Antibody mutations against an S1 motif protein

On this cyanobacterial S1 motif domain-containing protein, the antibody Fv covers an acidic loop, neighboring strands, and a patch of aromatic and aliphatic side chains. All structures and binding changes described here are computational predictions rather than observations.

Target: MSDLIQEMSDPFWNQVKSTYRLGELIHGKVEHHAPFGIFVDISDERVRGLVQITDFVDRGDMTPEMYPDIGSPIGAVVIGYIEDDRNQIWLSVKPSVLQKALVRLKISATSEQS

Starting Fv: VH: QVQLVQSGAEVKKPGASVKVSCKASGYTFTRHPMHWVRQAPGQGLEWMGRIIPVNGDTKYAPRLQDRVTMTRDTSTSTVYMELSSLRSEDTAVYYCARPRNQNLQDSTSLAYWGQGTTVTVSS VL: DVVMTQSPLSLPVTLGQPASISCKSSQSLVDKYGNRFLNWFQQRPGQSPRRLIYKVSKRSSGVPDRFSGSGSGTDFTLKISRVEAEDVGVYYCMQTLEDPLTFGQGTRLEIK

Predicted starting complex, target first:
Amino acid sequence: MSDLIQEMSDPFWNQVKSTYRLGELIHGKVEHHAPFGIFVDISDERVRGLVQITDFVDRGDMTPEMYPDIGSPIGAVVIGYIEDDRNQIWLSVKPSVLQKALVRLKISATSEQS
Amino acid sequence: QVQLVQSGAEVKKPGASVKVSCKASGYTFTRHPMHWVRQAPGQGLEWMGRIIPVNGDTKYAPRLQDRVTMTRDTSTSTVYMELSSLRSEDTAVYYCARPRNQNLQDSTSLAYWGQGTTVTVSS
Amino acid sequence: DVVMTQSPLSLPVTLGQPASISCKSSQSLVDKYGNRFLNWFQQRPGQSPRRLIYKVSKRSSGVPDRFSGSGSGTDFTLKISRVEAEDVGVYYCMQTLEDPLTFGQGTRLEIK
Repeated sequence: MSDLIQEMSDPFWNQVKSTYRLGELIHGKVEHHAPFGIFVDISDERVRGLVQITDFVDRGDMTPEMYPDIGSPIGAVVIGYIEDDRNQIWLSVKPSVLQKALVRLKISATSEQS
Repeated sequence: QVQLVQSGAEVKKPGASVKVSCKASGYTFTRHPMHWVRQAPGQGLEWMGRIIPVNGDTKYAPRLQDRVTMTRDTSTSTVYMELSSLRSEDTAVYYCARPRNQNLQDSTSLAYWGQGTTVTVSS
Repeated sequence: DVVMTQSPLSLPVTLGQPASISCKSSQSLVDKYGNRFLNWFQQRPGQSPRRLIYKVSKRSSGVPDRFSGSGSGTDFTLKISRVEAEDVGVYYCMQTLEDPLTFGQGTRLEIK
């Protein structure tokens, strides 16, 4: 009960979540390679993007040798927030997740033109 | 329900090795790191290291890295901690522990703990 | 390594009275984004450790309101507003800013 009240009153994370919404496709650059994934510079001094090694492919094995090069542009979907320990936004580049985000953008664009 | 169930107590002689298992259930095994922490009798807690189950990546406490090996079996959702060249000071309860978040970097806030495995090293 | 120092190491308390446990770190536990990497654990006699508090002041699910955490970059406090018999045990602070993860020595809370 008390934990819910504290989390709901965290203005930092409220702002981050309003800027980077779940399911949103965002863009950045590959900043750093780690055994557990890659860090993504999303041009925001408050937060860092993280694509975990489990969030690259829908099927098969992902290895660090397969990571995109440091400095490369990258588009990724917001799938969560790491509020408990680090100022990080979880991102995914799974084809299924990217496809879903692209379909939503297409529907929104079509509706506005109609 | 997240559950971490460890193997039973062990009695070993100095110079031997011990391998403790920790079977995980109630969550997606490959999306969380697993840590090991030990506690000697009447003493505090000491972090030993962690493993990332999806790829087997490990990080060990510098004091122990020459003697500790952590492995996993994704088909049984089980992690293992092996400590070699045992000494009497390795007598302790050994715990596996998992962080709360699905963050493979997560070295924080060990929210779920196994029941502990007592390892006794005596001559 | 980040050294965590707890005081007192032994804390006898009368039932229903408040208790306070101090934890000091050898370096700041705040990163450049303002995250604070201090946790508190309770270990009841014969049991595994249980997380009470994370990020200095956030209670874990199921932890009673009588437990609270506070602190700054190097000085942290766990408070129990009204000690109950079930609170007997050893309390540990832990830092998670950098490896190796390190714990305080523990504070044994006992009922007088």

Binder residues carry HC (heavy chain) or LC (light chain); unprefixed residues are the target's. Numbering is sequential along each chain. The parent is the best design so far.

Problem: HC Asn101 packs against and hydrogen-bonds to Asp84. Does the HC N101E variant represent an improvement in predicted binding?

Solution: Yes, an improvement, and it becomes the parent. Glutamate lies along Ile82, Glu83 and Asp84, hydrogen-bonding to the backbone of the last two. This grip probably outweighs repulsion from Asp84.

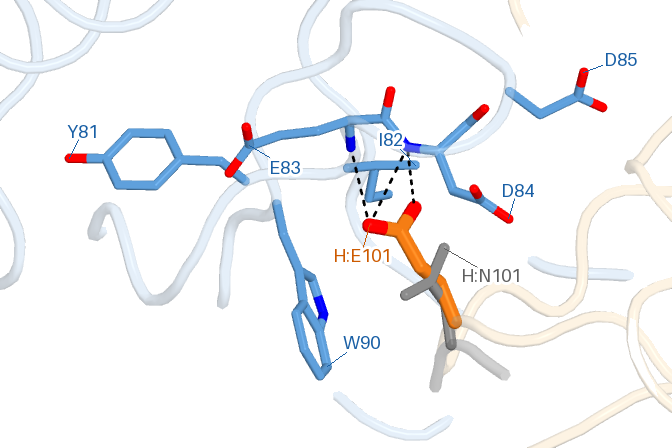
HC N101E beside Ile82, Glu83 and Asp84, with the old side chain gray, the new orange and target residues blue. Each close-up shows one of several predicted models, with close polar atoms joined by dashes; the text counts only contacts that most of the models share.

Problem: LC Tyr33 rests against Glu45, Arg46, Val47 and Arg48. Does LC Y33E push predicted affinity up or down?

Solution: Down, sharply. No reliable pose emerges, but glutamate plausibly lacks the ring's broad packing surface.

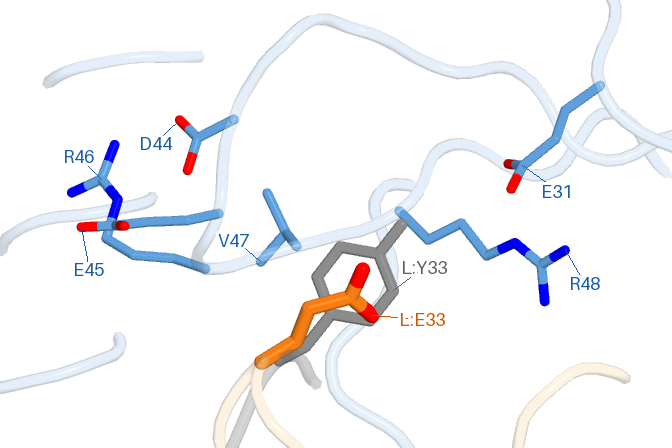
LC Y33E overlaid on the parent's pose, near Glu45 through Arg48.

Problem: HC Val54 touches Thr54. Does HC V54Q reduce modelled affinity?

Solution: Yes, it reduces it greatly. The binder cannot be placed with confidence; a longer, polar side chain may fit poorly against Thr54.

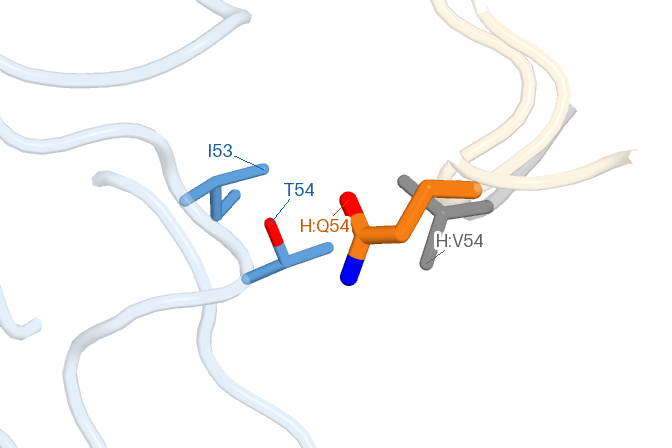
HC V54Q overlaid on the parent's pose, near Ile53 and Thr54.

Problem: HC Asn55 hydrogen-bonds to the Pro35 backbone. Say whether HC N55D raises predicted binding.

Solution: It doesn't; it lowers it steeply, leaving the pose uncertain. Asparagine can donate a hydrogen bond to a backbone carbonyl and charged aspartate cannot, which may explain the loss.

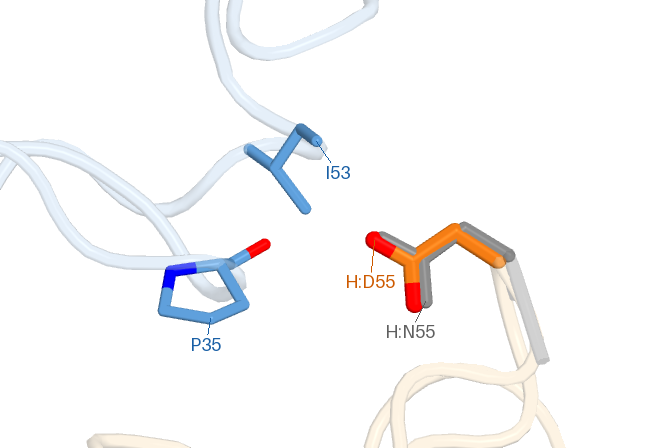
HC N55D overlaid on the parent's pose, near Pro35 and Ile53.

Problem: HC Glu101 grips Ile82 through Asp84, and HC Leu104 makes a backbone hydrogen bond to Gln52. If HC E101L and HC L104I were made, would predicted binding suffer?

Solution: Yes, it would suffer badly, with no dependable pose. Leucine cannot make glutamate's side-chain hydrogen bonds, and isoleucine's branching may strain the loop, but either mutation could be responsible.

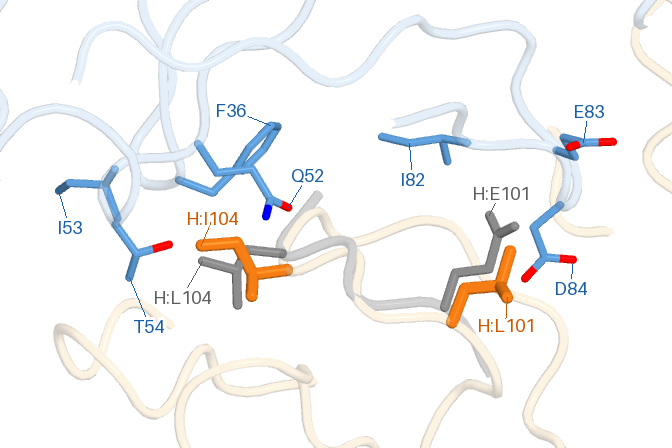
HC E101L and HC L104I, with Phe36, Gln52 and Ile82 through Asp84.

Problem: LC Tyr33 covers Glu45 through Arg48, while LC Glu98 has no persistent target contact. Is LC Y33E with LC E98Y expected to increase affinity?

Solution: No; a large decrease is expected, and the pose is unresolved. LC Y33E is already damaging alone, and LC E98Y does not rescue it.

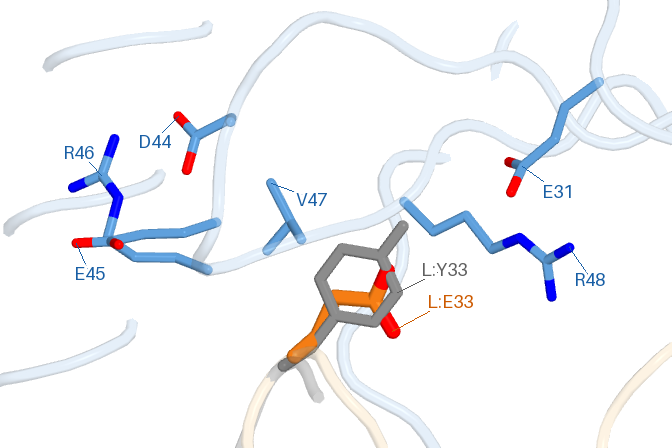
LC Y33E from this pair, overlaid on the parent's pose near Glu45 through Arg48.

Problem: HC Arg100 forms a salt bridge with Asp84, and HC Leu104 has its backbone bond to Gln52. Does HC R100G with HC L104W represent an improvement in modelled binding?

Solution: No, a severe regression, without a trustworthy pose. Glycine gives up the salt bridge and tryptophan may crowd the interface, though their effects cannot be separated.

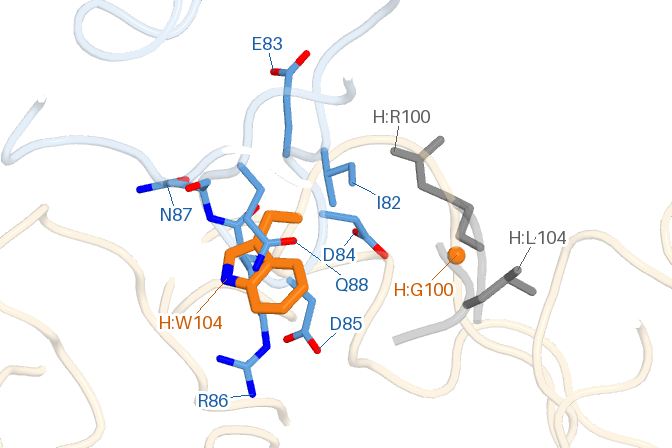
HC R100G and HC L104W overlaid on the parent's pose, near Ile82 through Gln88.

Problem: LC Y33K puts lysine in place of the ring lying on Glu45 through Arg48. Does it push computed affinity up or down?

Solution: Down. The binder shifts, lysine only grazes Asn87, and HC Arg100 loses its salt bridge with Asp84. Since both charges fare poorly here, tyrosine's shape probably matters more than charge.

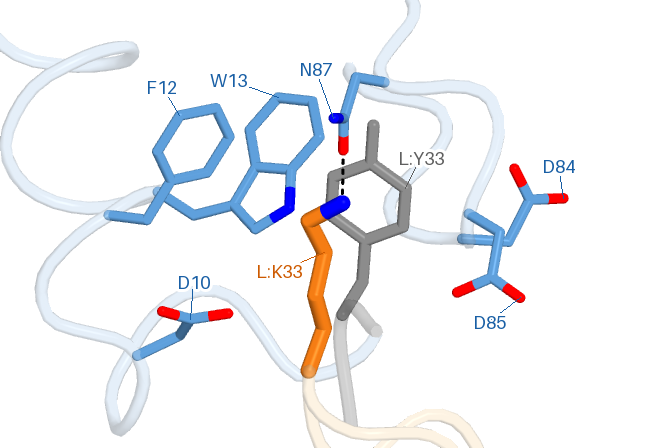
LC Y33K near Asp84, Asp85 and Asn87, with the parent overlaid on the variant's pose.

Problem: HC Ile52 contacts Phe36, and LC Tyr33 contacts Glu45 through Arg48. Does HC I52L with LC Y33F reduce predicted affinity?

Solution: Yes, it reduces it greatly, and no convincing pose remains. Both mutations look conservative, yet the altered branching, the missing hydroxyl, or both apparently matter.

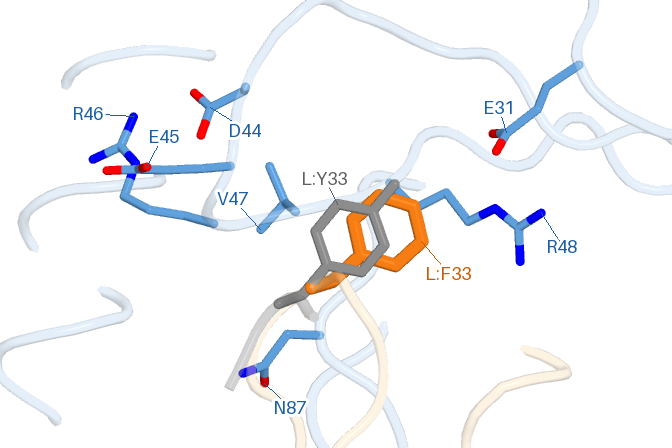
LC Y33F overlaid on the parent's pose, near Glu45 through Arg48 and Asn87.

Problem: HC Asp106 touches Phe36, while LC Asn35 packs against Arg86 and Asn87 and hydrogen-bonds to the latter. Say whether HC D106K with LC N35K raises predicted binding.

Solution: It doesn't; it lowers it drastically. The binder adopts a different pose, with HC Lys106 against Arg86 and LC Lys35 against Glu83. Added positive charge near Arg86 or lost bonds to Asn87 could contribute; neither mutation is tested alone.

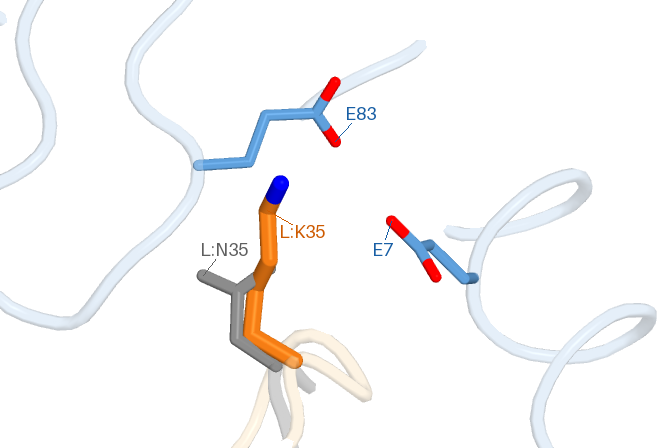
LC N35K near Glu7 and Glu83, with the parent overlaid on the variant's pose.

Problem: HC Asn103 sits against Ile82, and LC Tyr33 against Glu45 through Arg48. If HC N103S and LC Y33G were made, would modelled binding suffer?

Solution: Yes, it would suffer heavily, and placement becomes unreliable. Both side chains shrink, so lost packing is a plausible cause, consistent with the earlier LC Tyr33 variants.

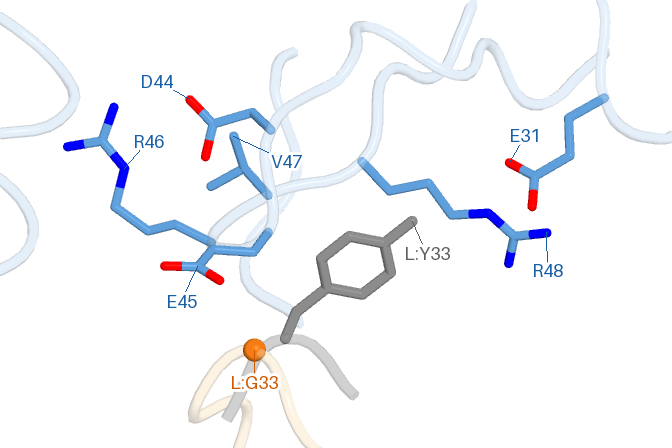
LC Y33G overlaid on the parent's pose, near Glu45 through Arg48.

Problem: HC Glu101 hydrogen-bonds to the Glu83 and Asp84 backbone, close to Asp84's negative charge. Is HC E101R expected to increase affinity?

Solution: No; a large decrease is expected. Arginine gains a salt bridge with Asp84 but loses both backbone bonds and the packing against Ile82 and Glu83. Fitting the loop seems to count for more than complementing its charge.

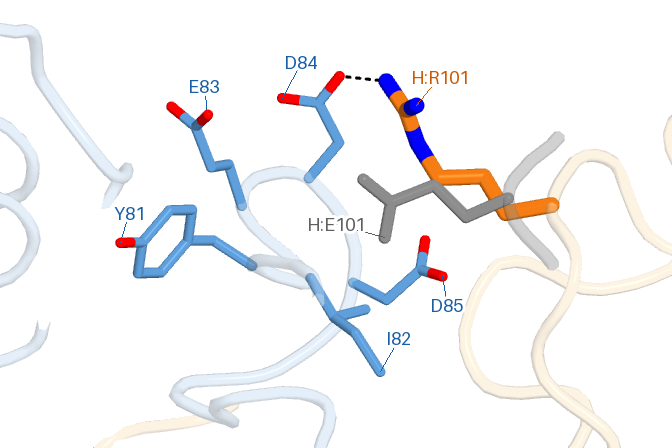
HC E101R beside Tyr81 through Asp85.

Problem: HC Asp106 leans on Phe36. Does the HC D106P variant represent an improvement in predicted binding?

Solution: Yes, an improvement, and it is carried forward. Proline keeps the Phe36 contact and HC Gln105 gains one with Leu50, although a few others lapse, including HC Ile52 with Phe36. A nonpolar ring probably suits an aromatic neighbor better than a carboxylate does, and may stiffen the binder's loop.

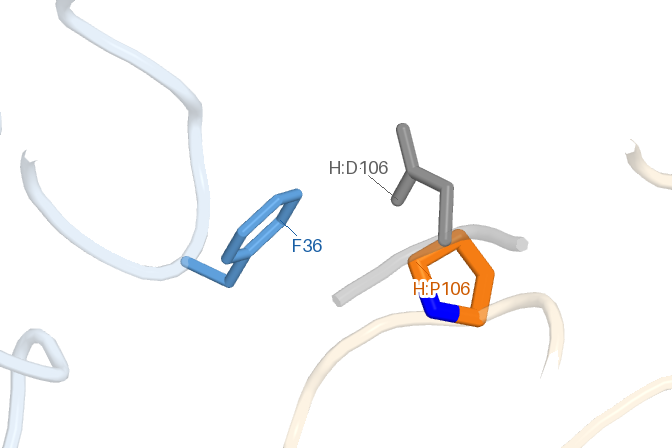
HC D106P beside Phe36.

Problem: LC Lys58 forms a salt bridge with Asp10. Does LC K58R push predicted affinity up or down?

Solution: Neither direction, it seems, so the parent keeps lysine. Arginine makes the same salt bridge, suggesting that either positive side chain serves.

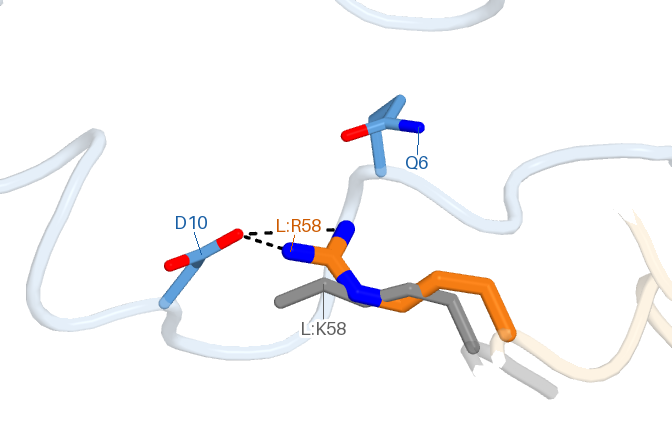
LC K58R beside Gln6 and Asp10.

Problem: HC Glu101 spans Ile82, Glu83 and Asp84. Does HC E101D reduce computed affinity?

Solution: Yes, it reduces it. Aspartate retains both backbone hydrogen bonds but no longer packs against Glu83. Glutamate's extra methylene probably supplies useful reach.

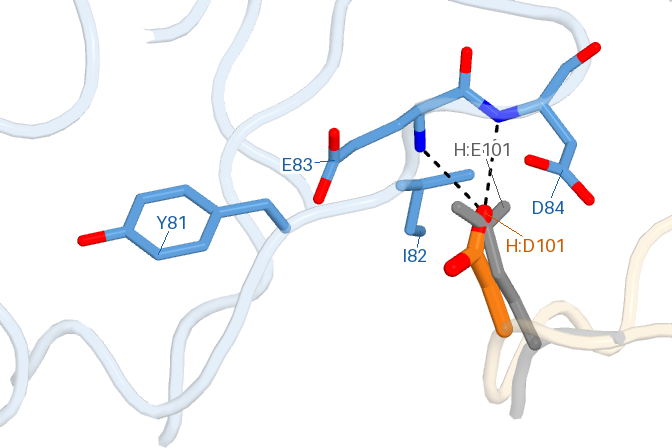
HC E101D beside Tyr81 through Asp84.

Problem: LC Phe37 touches Asp85 and Arg86, while LC Asp99 makes no lasting target contact. Say whether LC F37L with LC D99T raises predicted binding.

Solution: It does, and both mutations join the parent. Leucine touches only Asp85, and threonine still has no steady partner. Elsewhere, HC Ile52 regains Phe36 and HC Gln102 hydrogen-bonds to Thr54, while LC Thr96 loses a bond to Asp85. Less bulk may let the interface settle, or less negative charge may suit the acidic surface; the credit cannot be divided.

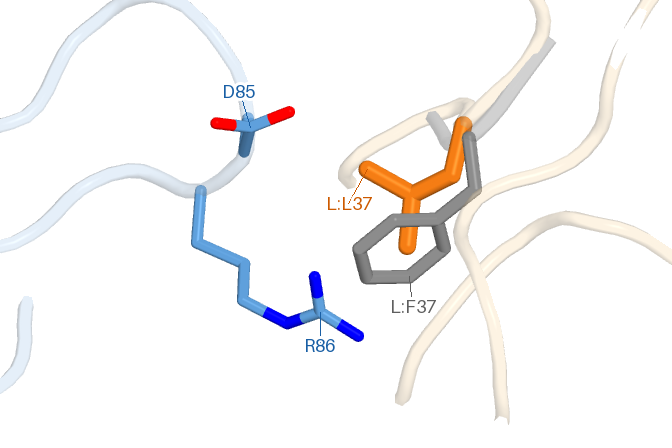
LC F37L beside Asp85 and Arg86.

Problem: HC Glu101 holds Ile82 through Asp84, and LC Thr96 makes a backbone hydrogen bond to Arg86. If HC E101T and LC T96V were made, would predicted binding suffer?

Solution: Yes, it would suffer greatly. LC Val96 keeps its backbone bond, but HC Thr101 merely touches Asp84. The lost grip on the loop is a likely cause, though valine may contribute.

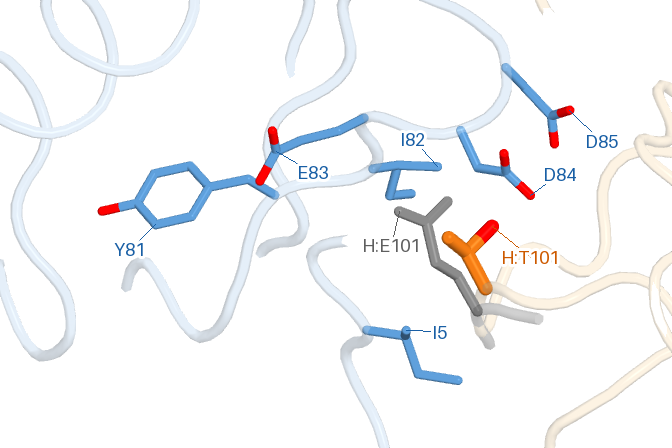
HC E101T with Ile5 and Tyr81 through Asp85.

The best design combines HC N101E, HC D106P, LC F37L and LC D99T. It is predicted to bind far better than the start, with a confidently modelled interface.

Final Fv: VH: QVQLVQSGAEVKKPGASVKVSCKASGYTFTRHPMHWVRQAPGQGLEWMGRIIPVNGDTKYAPRLQDRVTMTRDTSTSTVYMELSSLRSEDTAVYYCARPREQNLQPSTSLAYWGQGTTVTVSS VL: DVVMTQSPLSLPVTLGQPASISCKSSQSLVDKYGNRLLNWFQQRPGQSPRRLIYKVSKRSSGVPDRFSGSGSGTDFTLKISRVEAEDVGVYYCMQTLETPLTFGQGTRLEIK

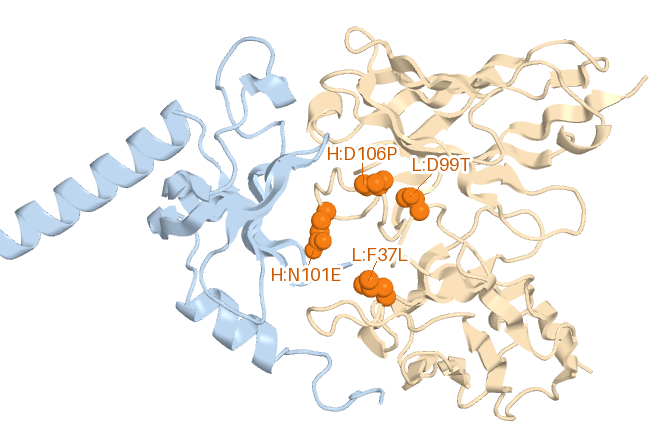
The final complex, with the target pale blue, the binder pale orange and the mutated side chains as orange spheres.

The predictions favor a binder that holds the acidic loop in two ways: a salt bridge from HC Arg100 to Asp84, and glutamate at HC 101 reaching the Glu83 and Asp84 backbone. Around Phe36 they favor nonpolar HC Pro106 and HC Ile52, with compact HC Val54 against Thr54 and a neutral amide at HC 55. On the light chain, they favor LC Tyr33 across Glu45 through Arg48, LC Asn35 bonding to Asn87, either lysine or arginine at LC 58, and LC Leu37 together with LC Thr99.

They argue against replacing LC Tyr33 with a charged residue, shortening HC Glu101, or introducing positive charge simply because the target is acidic.